# Substitutions in a minibinder against a PD-(D/E)XK nuclease

The target was a PD-(D/E)XK nuclease family protein from Bacillota.

Target sequence: MDINKMKALPYDELRALYRNFLHSQNISKATINTAYVDTFYLWRKGSKELFWNAVTATDFENEAKNALIKTLSENSTGNVSSLVNGYLSHLRRFRLFLASDGTAEPSVLN

Starting binder sequence: MSEEEEIEEIERELEEILKEAESASKGEKERLLDEIADMTFDYGAKSPRLRRVFYKAFSKLLDMIEEAERRQ

Structure prediction before any mutation:
Amino acid sequence: MDINKMKALPYDELRALYRNFLHSQNISKATINTAYVDTFYLWRKGSKELFWNAVTATDFENEAKNALIKTLSENSTGNVSSLVNGYLSHLRRFRLFLASDGTAEPSVLN
Amino acid sequence: MSEEEEIEEIERELEEILKEAESASKGEKERLLDEIADMTFDYGAKSPRLRRVFYKAFSKLLDMIEEAERRQ
């Protein structure tokens, strides 16, 4: 499915596809459950557009991290830095899902 | 309010959500899951204990959703 069709999916359909991908990975059930939710933090506390801009950014590591820092700082009262790397790791895995579904070559996502 | 009292109040609220979810439709279960996720995002940064509390409830509800999907 190409990236534009993926972006057009309703939230629940996108998450269901991603959960199938997670089950195909060699990761624990606890990690699957956490990833199923935490991956979509920017969508839930920001917007659909913020999420997609972050996961498809050419400079993903910096742009997604900055988006996470900003959104966490605006929506959390705790230690933002302790959460950023965890959320970033979930987004990094989501990018593997996008590449595995044949939506785009990794170089296009970067 | 002490951290212990806050955690107990949150646990009680989460148990009510999970009880409601048992009889809810799959779509309603997913809405309740999003409610727990938003609470996790808002409060879970405060302490590792709170994060574990939210992830536990979250995992229970996600198991219910997965079971409902298998029955379709």
């Amino acid at each position: 499915m190409d990236i534009n069709k993926m972006k057009a999916l309703p939230y629940d359909e996108l998450r269901a596809l991603y959960r199938n991908f997670l089950h195909s990975q060699n990761i624990s059930k606890a990690t699957i459950n956490t990833a199923y939710v935490d991956t979509f933090y920017l969508w839930r506390k920001g917007s659909k557009e913020l999420f997609w801009n972050a996961v498809t950014a050419t400079d993903f590591e910096n742009e997604a991290k900055n988006a996470l820092i900003k959104t966490l700082s605006e929506n959390s009262t705790g230690n933002v830095s302790s959460l950023v790397n965890g959320y970033l790791s979930h987004l990094r895995r989501f990018r593997l899902f996008l590449a595995s579904d044949g939506t785009a070559e990794p170089s296009v996502l970067n | 309010m002490s951290e212990e009292e806050e955690i107990e109040e949150i646990e009680r609220e989460l148990e009510e959500i999970l009880k409601e979810a048992e009889s809810a439709s799959k779509g309603e279960k997913e809405r309740l899951l999003d409610e727990i996720a938003d609470m996790t995002f808002d409060y879970g940064a405060k302490s590792p204990r709170l994060r574990r509390v939210f992830y536990k409830a979250f995992s229970k509800l996600l198991d219910m959703i997965e079971e409902a999907e298998r029955r379709q």

All structures and changes in binding described here were computed rather than measured.

## Step 1: E11R and D63E

The E11R/D63E variant was predicted to bind about as tightly as the starting binder, which remained the parent sequence. Position 11, in binder helix 1, had no consistent target contact with either side chain. In helix 3, D63 had formed a salt bridge with target K29 that the longer glutamate did not maintain, suggesting that this bridge contributed little.

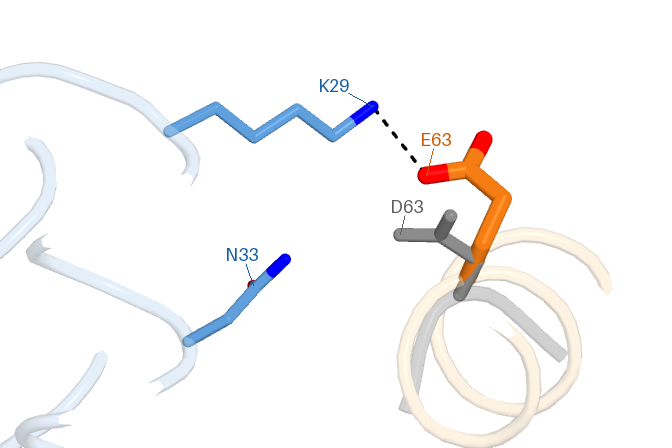
D63E beside target K29 and N33, with the old side chain gray, the new one orange and target residues blue. Throughout, dashed lines are the polar contacts of just the one model drawn; the discussion ignores those that don't recur across predictions.

## Step 2: F41I and S59T

Set against the parent sequence, F41I/S59T showed far inferior predicted binding. F41, in binder helix 2, had nestled among target V37, D38, Y41, R44, K45 and Y87, whereas S59 in helix 3 only grazed target N33. The variant could not be placed reliably on the target. Losing the well-surrounded aromatic ring was a plausible cause, although the two substitutions were not separated.

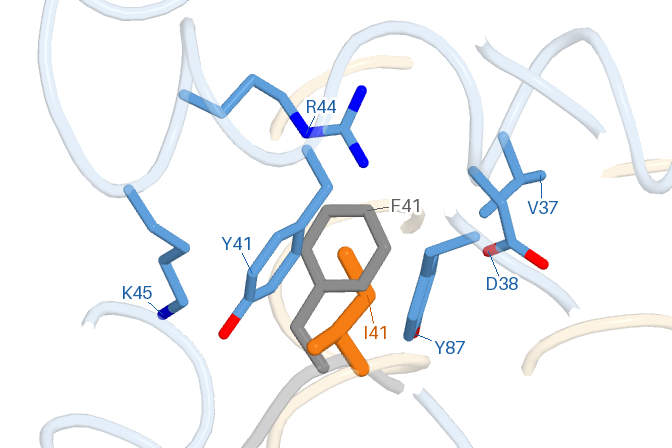
F41I among target V37, D38, Y41, R44, K45 and Y87.

## Step 3: D38N and L62F

With D38N and L62F, the complex was expected to form far less readily. Binder D38, in helix 2, had paired with target R44, and L62, in helix 3, had rested against target N33 and Y36. Asparagine removed a charge and phenylalanine added bulk. Either could have mattered, but no dependable bound arrangement emerged to show how.

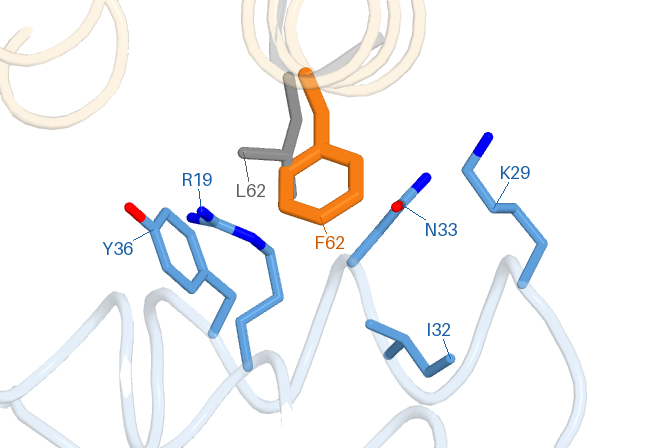
L62F near target R19, K29, I32, N33 and Y36.

## Step 4: E30Q

The E30Q variant was modelled as binding about as tightly as the parent sequence and was not kept. E30, in binder helix 2, had lain near another negative residue, target D12. Glutamine removed that pairing and hydrogen-bonded to target Y36, while binder F58 and S59 gained contact with target N33. These apparently helpful changes brought no clear net benefit.

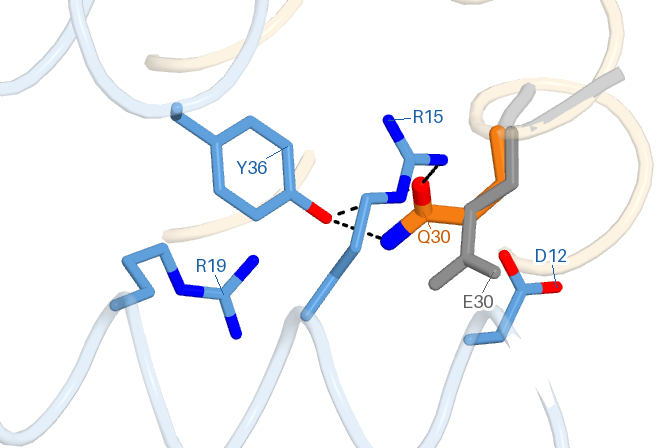
E30Q near target D12, R15, R19 and Y36.

## Step 5: D34S

Compared with the parent sequence, D34S had inferior computed binding. D34, in binder helix 2, had formed salt bridges with target R15 and R44, while the small, neutral serine only brushed these residues and target Y11. The attraction to the arginines probably outweighed the cost of holding an aspartate near target D12.

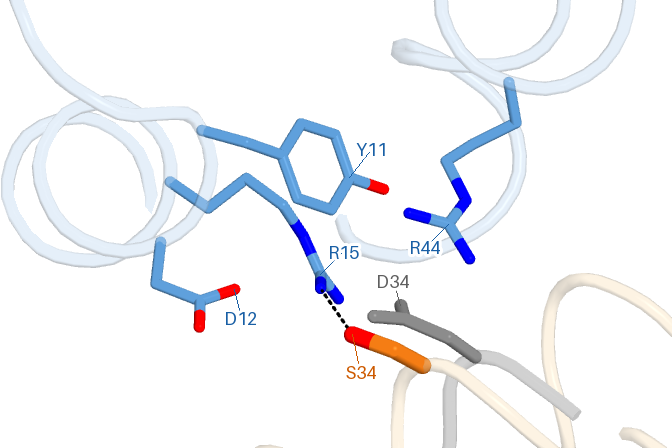
D34S beside target Y11, D12, R15 and R44.

## Step 6: D34H and A37L

After D34H and A37L, the complex was predicted to form much less readily. Histidine replaced the aspartate that had bridged target R15 and R44. One helical turn away, leucine replaced an alanine that had lightly touched target V37. Lost charge and crowding were both possible explanations, but the variant's placement was too uncertain to distinguish them.

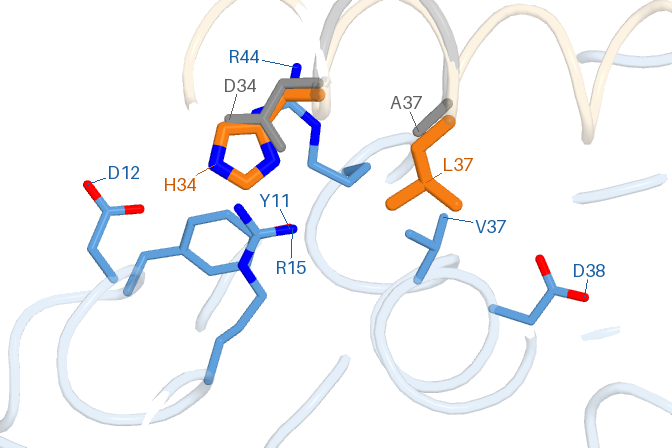
D34H and A37L laid onto the earlier design's pose, with target R15, V37 and R44 among the residues drawn.

## Step 7: L62N and E66F

The L62N/E66F variant was predicted to bind less tightly than the parent sequence. Binder N62 stayed against target Y36 and hydrogen-bonded to target R19 and N33. E66, in helix 3, had made salt bridges with target R19 and K29 and a hydrogen bond to target H23, whereas phenylalanine simply lay against R19 and H23. The new contacts may not have repaid the lost charge pairs.

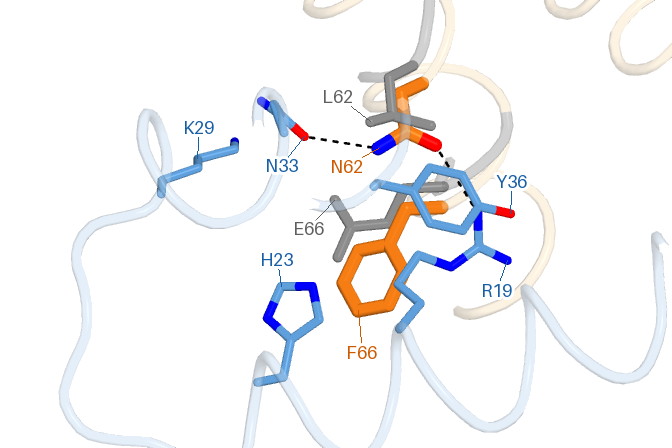
L62N and E66F with target R19, H23, K29, N33 and Y36.

## Step 8: L33Q and L62I

In predicted binding, L33Q/L62I was indistinguishable from the parent sequence, which therefore remained the starting binder. Q33, in binder helix 2, preserved leucine's contact with target Y36 and added hydrogen bonds to it and target R15. I62 retained the packing against target N33 and Y36, while binder A45 lost contact with target G78 and L83. The pair was tolerated, perhaps because both positions still covered the tyrosine.

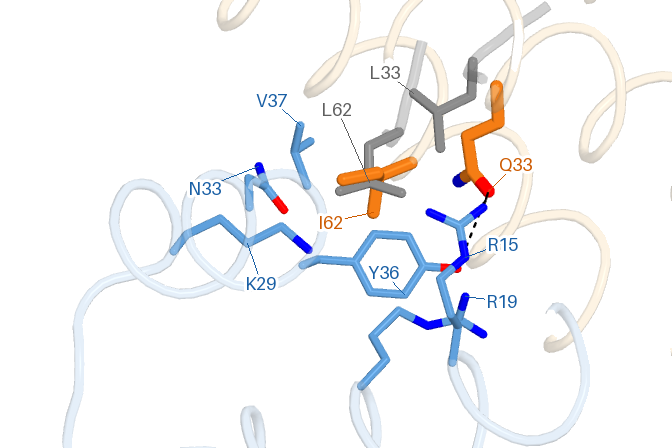
L33Q and L62I around target R15, N33, Y36 and V37.

## Step 9: S59G

With S59G, the complex was expected to form far more readily, and this variant became the parent sequence. Serine had only grazed target N33, and glycine likewise made only marginal contact with target K29 and N33.

The larger changes lay elsewhere. Binder T40 and Y55 settled against target V37, and F58 against target Y36, while A45 lost its contacts and L62 left target N33. Removing the side chain may have let the helices seat differently, although glycine's own contacts did not explain the gain.

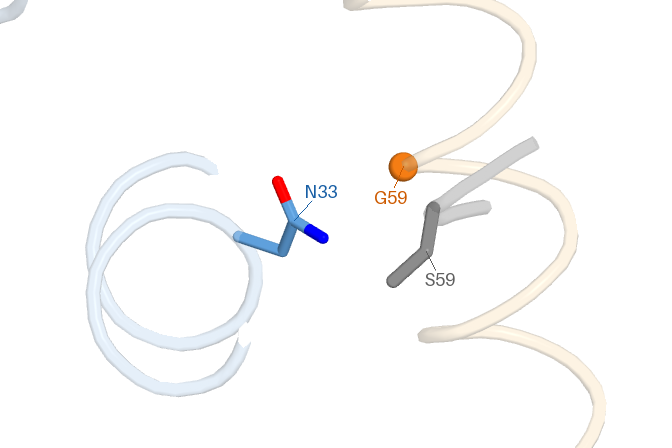
S59G beside target N33.

## Step 10: D38E

Set against the new parent sequence, D38E had inferior predicted binding. The longer glutamate kept the salt bridge to target R44, lay along that residue and added a bridge to target K45. However, binder F41 lost contact with target Y87. The extra length may have disturbed this neighboring packing, a reminder that more salt bridges need not improve an interface.

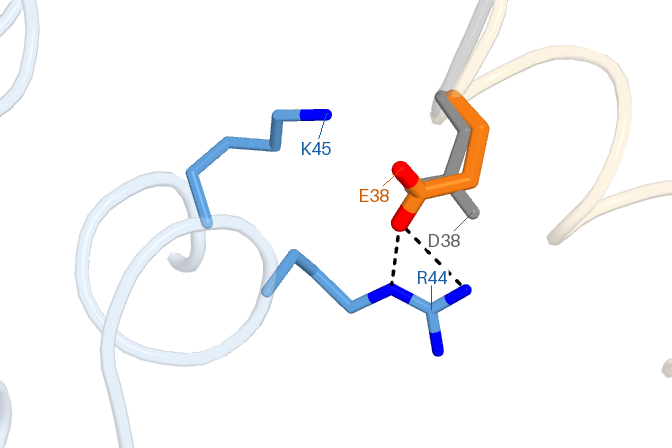
D38E beside target R44 and K45.

## Step 11: D38N and L62Q

Once the binder carried D38N and L62Q, its complex was predicted to form far less readily. N38 lost the salt bridge to target R44, whereas Q62 preserved leucine's contacts with target R19 and Y36. Binder E66 also lost its hydrogen bond to target H23. As in step 3, neutralizing position 38 was a possible cause, but position 62 had changed both times.

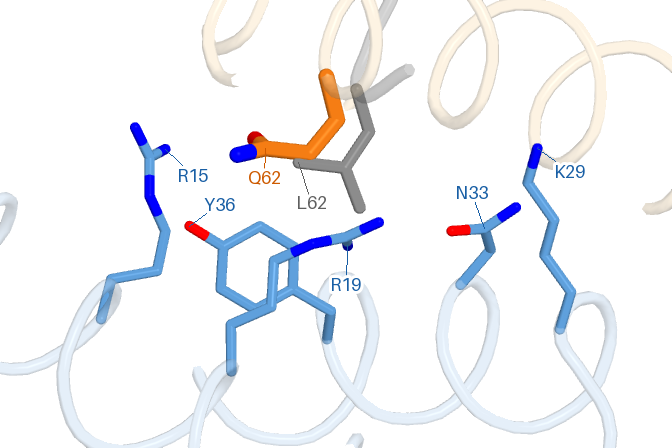
L62Q near target R15, R19, K29, N33 and Y36.

## Step 12: E69Q

The E69Q variant was computed to bind far less tightly than the parent sequence. E69, near the end of binder helix 3, had formed a salt bridge with target R19, while glutamine made no lasting contact. Because the two side chains are similar in size, the result pointed to the negative charge as the useful feature.

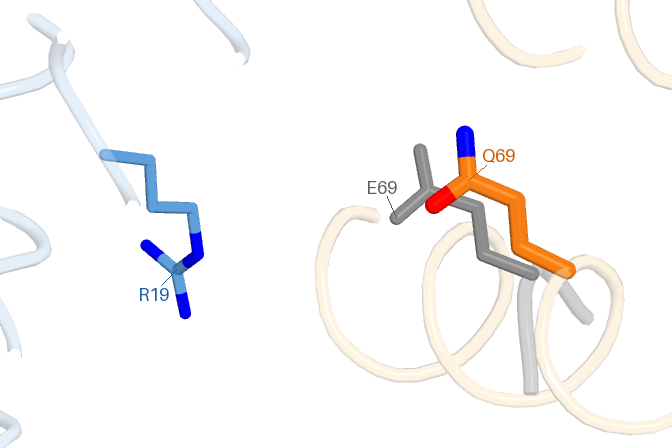
E69Q beside target R19.

## Step 13: A37E and E66M

Compared with the parent sequence, A37E/E66M showed far inferior modelled binding. Where alanine had scarcely reached the target, E37 formed salt bridges with target R15 and R44 and a hydrogen bond to target Y11. M66 lay against target R19 and H23 but gave up glutamate's salt bridge and hydrogen bond. That loss, or the cost of crowding another acid beside binder D34 and D38, may have outweighed the additions.

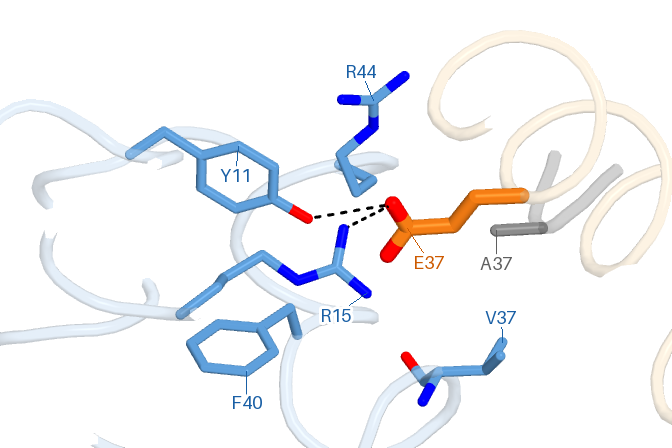
A37E among target Y11, R15, V37, F40 and R44.

## Step 14: K46G and F58Y

With K46G and F58Y, the complex was predicted to form more readily, and both joined S59G in the parent sequence. Binder loop position 46 remained peripheral, skimming target G78 before and T77 afterward. In helix 3, F58 had rested on target Y36 and V37. Tyrosine instead lay against target N33, T34 and V37 and hydrogen-bonded to target D38. Binder E30 also gained bonds to target R15 and Y36.

A ring bearing a hydroxyl plausibly suited this partly polar surface, although a contribution from the loop glycine could not be excluded.

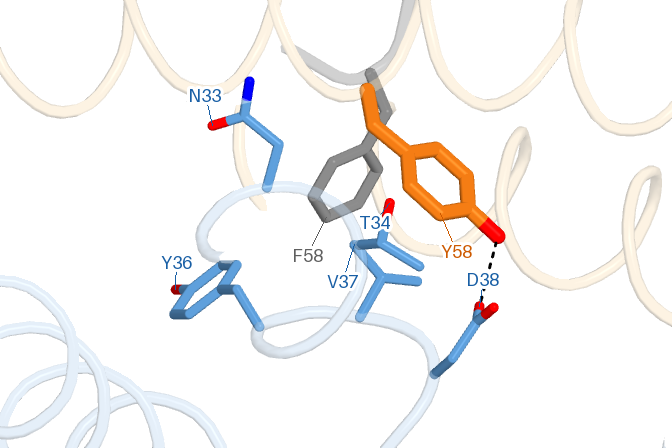
F58Y with target N33, T34, Y36, V37 and D38.

## Step 15: D34Q and E66T

The D34Q/E66T variant was expected to bind much less tightly than the updated parent sequence. Binder Q34 exchanged salt bridges with target R15 and R44 for hydrogen bonds and packing with target Y11 and R44. The shorter T66 made only a hydrogen bond to target R19, losing the bridges to R19 and K29 and the bond to H23. Neutral polar groups appeared to be poor replacements for this pair of acids.

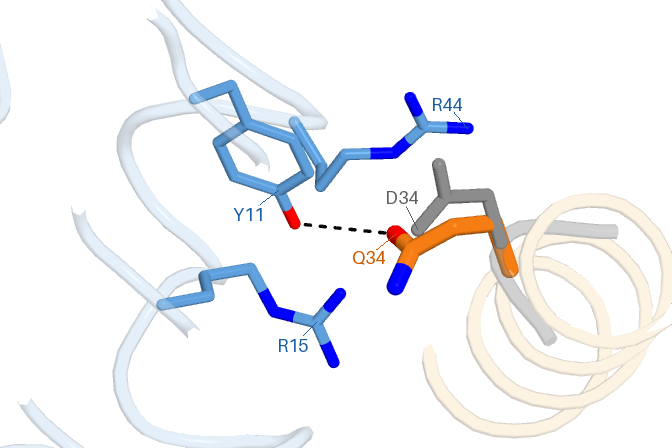
D34Q beside target Y11, R15 and R44.

## Step 16: F41V

Set against the parent sequence, F41V had inferior predicted binding. Valine retained contact with target Y41 and gained contact with target L72 and a backbone hydrogen bond to S76, but lost the ring's packing against target D38, R44, K45 and Y87. A small branched side chain probably could not fill this site as phenylalanine had, consistent with the isoleucine variant in step 2.

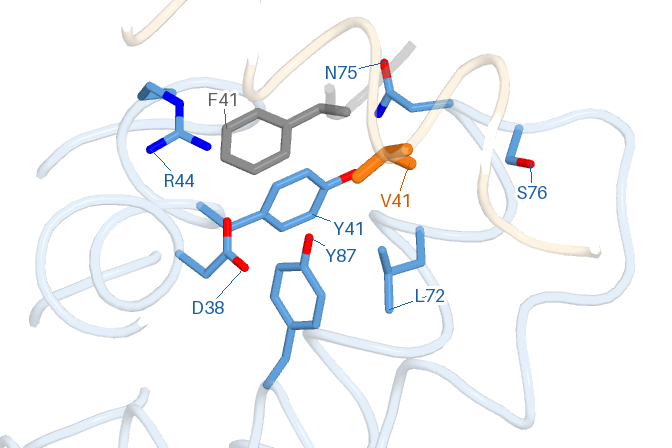
F41V among target D38, Y41, R44, L72, S76 and Y87.

## Step 17: D38Y and Y58S

After D38Y and Y58S, the complex was predicted to form far less readily. Binder Y38 lay against target R44 and K45 and hydrogen-bonded to the R44 backbone, but the salt bridge was gone. S58 made only a hydrogen bond to target N33, surrendering the ring's packing and its bond to target D38. Either loss could have contributed.

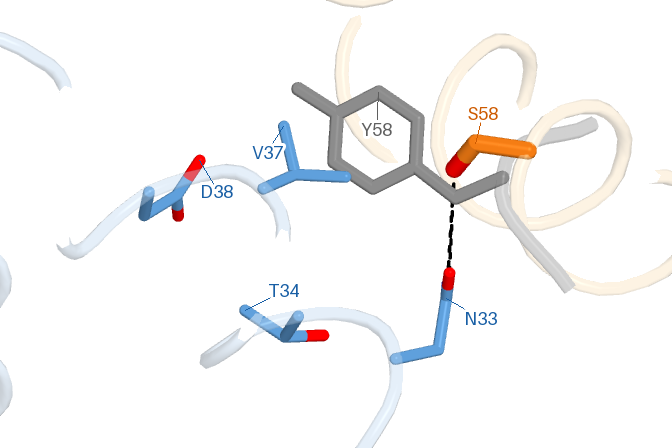
Y58S beside target N33, T34, V37 and D38.

## Step 18: D38R

The D38R variant was modelled as binding far less tightly than the parent sequence. A long, positive side chain replaced the aspartate that had paired with target R44, and no reliable bound structure was obtained. Repulsion from target R44 and K45 was a reasonable inference. Every variant tried at binder position 38 was consistent with a preference for a short, negative side chain.

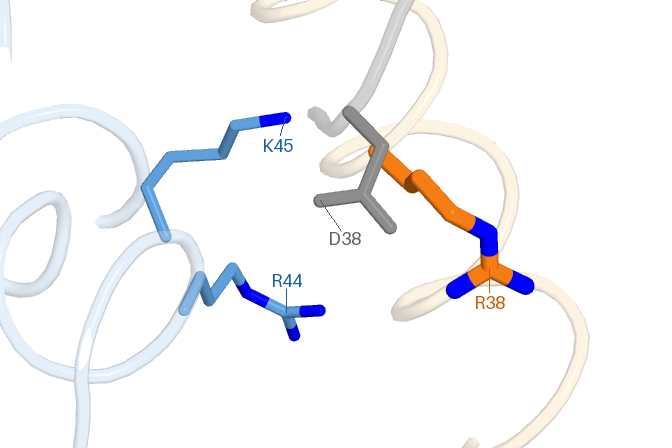
D38R beside target R44 and K45.

## The resulting design

The best design came from step 14 and carried K46G, F58Y and S59G. Its predicted binding was far better than that of the starting binder, and its interface was modelled with confidence.

Final binder sequence: MSEEEEIEEIERELEEILKEAESASKGEKERLLDEIADMTFDYGAGSPRLRRVFYKAYGKLLDMIEEAERRQ

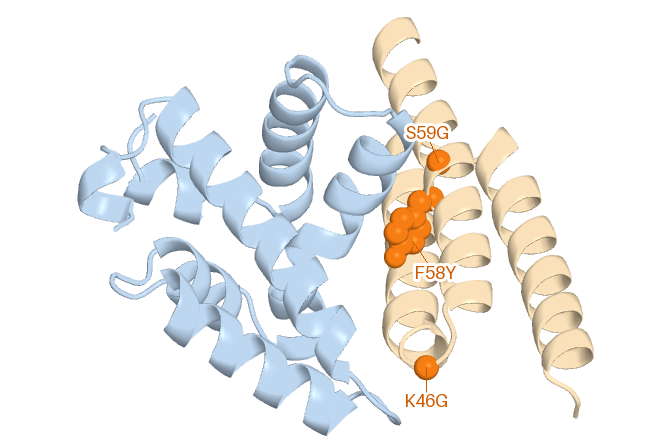
The whole final complex, with the target pale blue, the binder pale orange and side chains that differ from the start as orange spheres.

## What the target wanted from a binder

The predictions favored acidic binder residues facing the target's arginines: D34 toward R15 and R44, D38 toward R44, and E66 and E69 toward R19. Single substitutions supported this at positions 34, 38 and 69, whereas E66 was only changed alongside other residues.

They also favored aromatic packing, with binder F41 among target Y41, R44 and Y87. Binder Y58, introduced together with G46, covered target N33, T34 and V37 and reached target D38. Next to it, glycine was strongly preferred to serine at position 59. Binder positions 33 and 62 covered target Y36 and accepted either the two leucines or glutamine paired with isoleucine.

The changes to avoid, according to the predictions, were neutralizing the key acids, lengthening binder D38 or reversing its charge, and shrinking the aromatic side chains. Variants that made those sacrifices fared worse even when they gained new hydrogen bonds or salt bridges.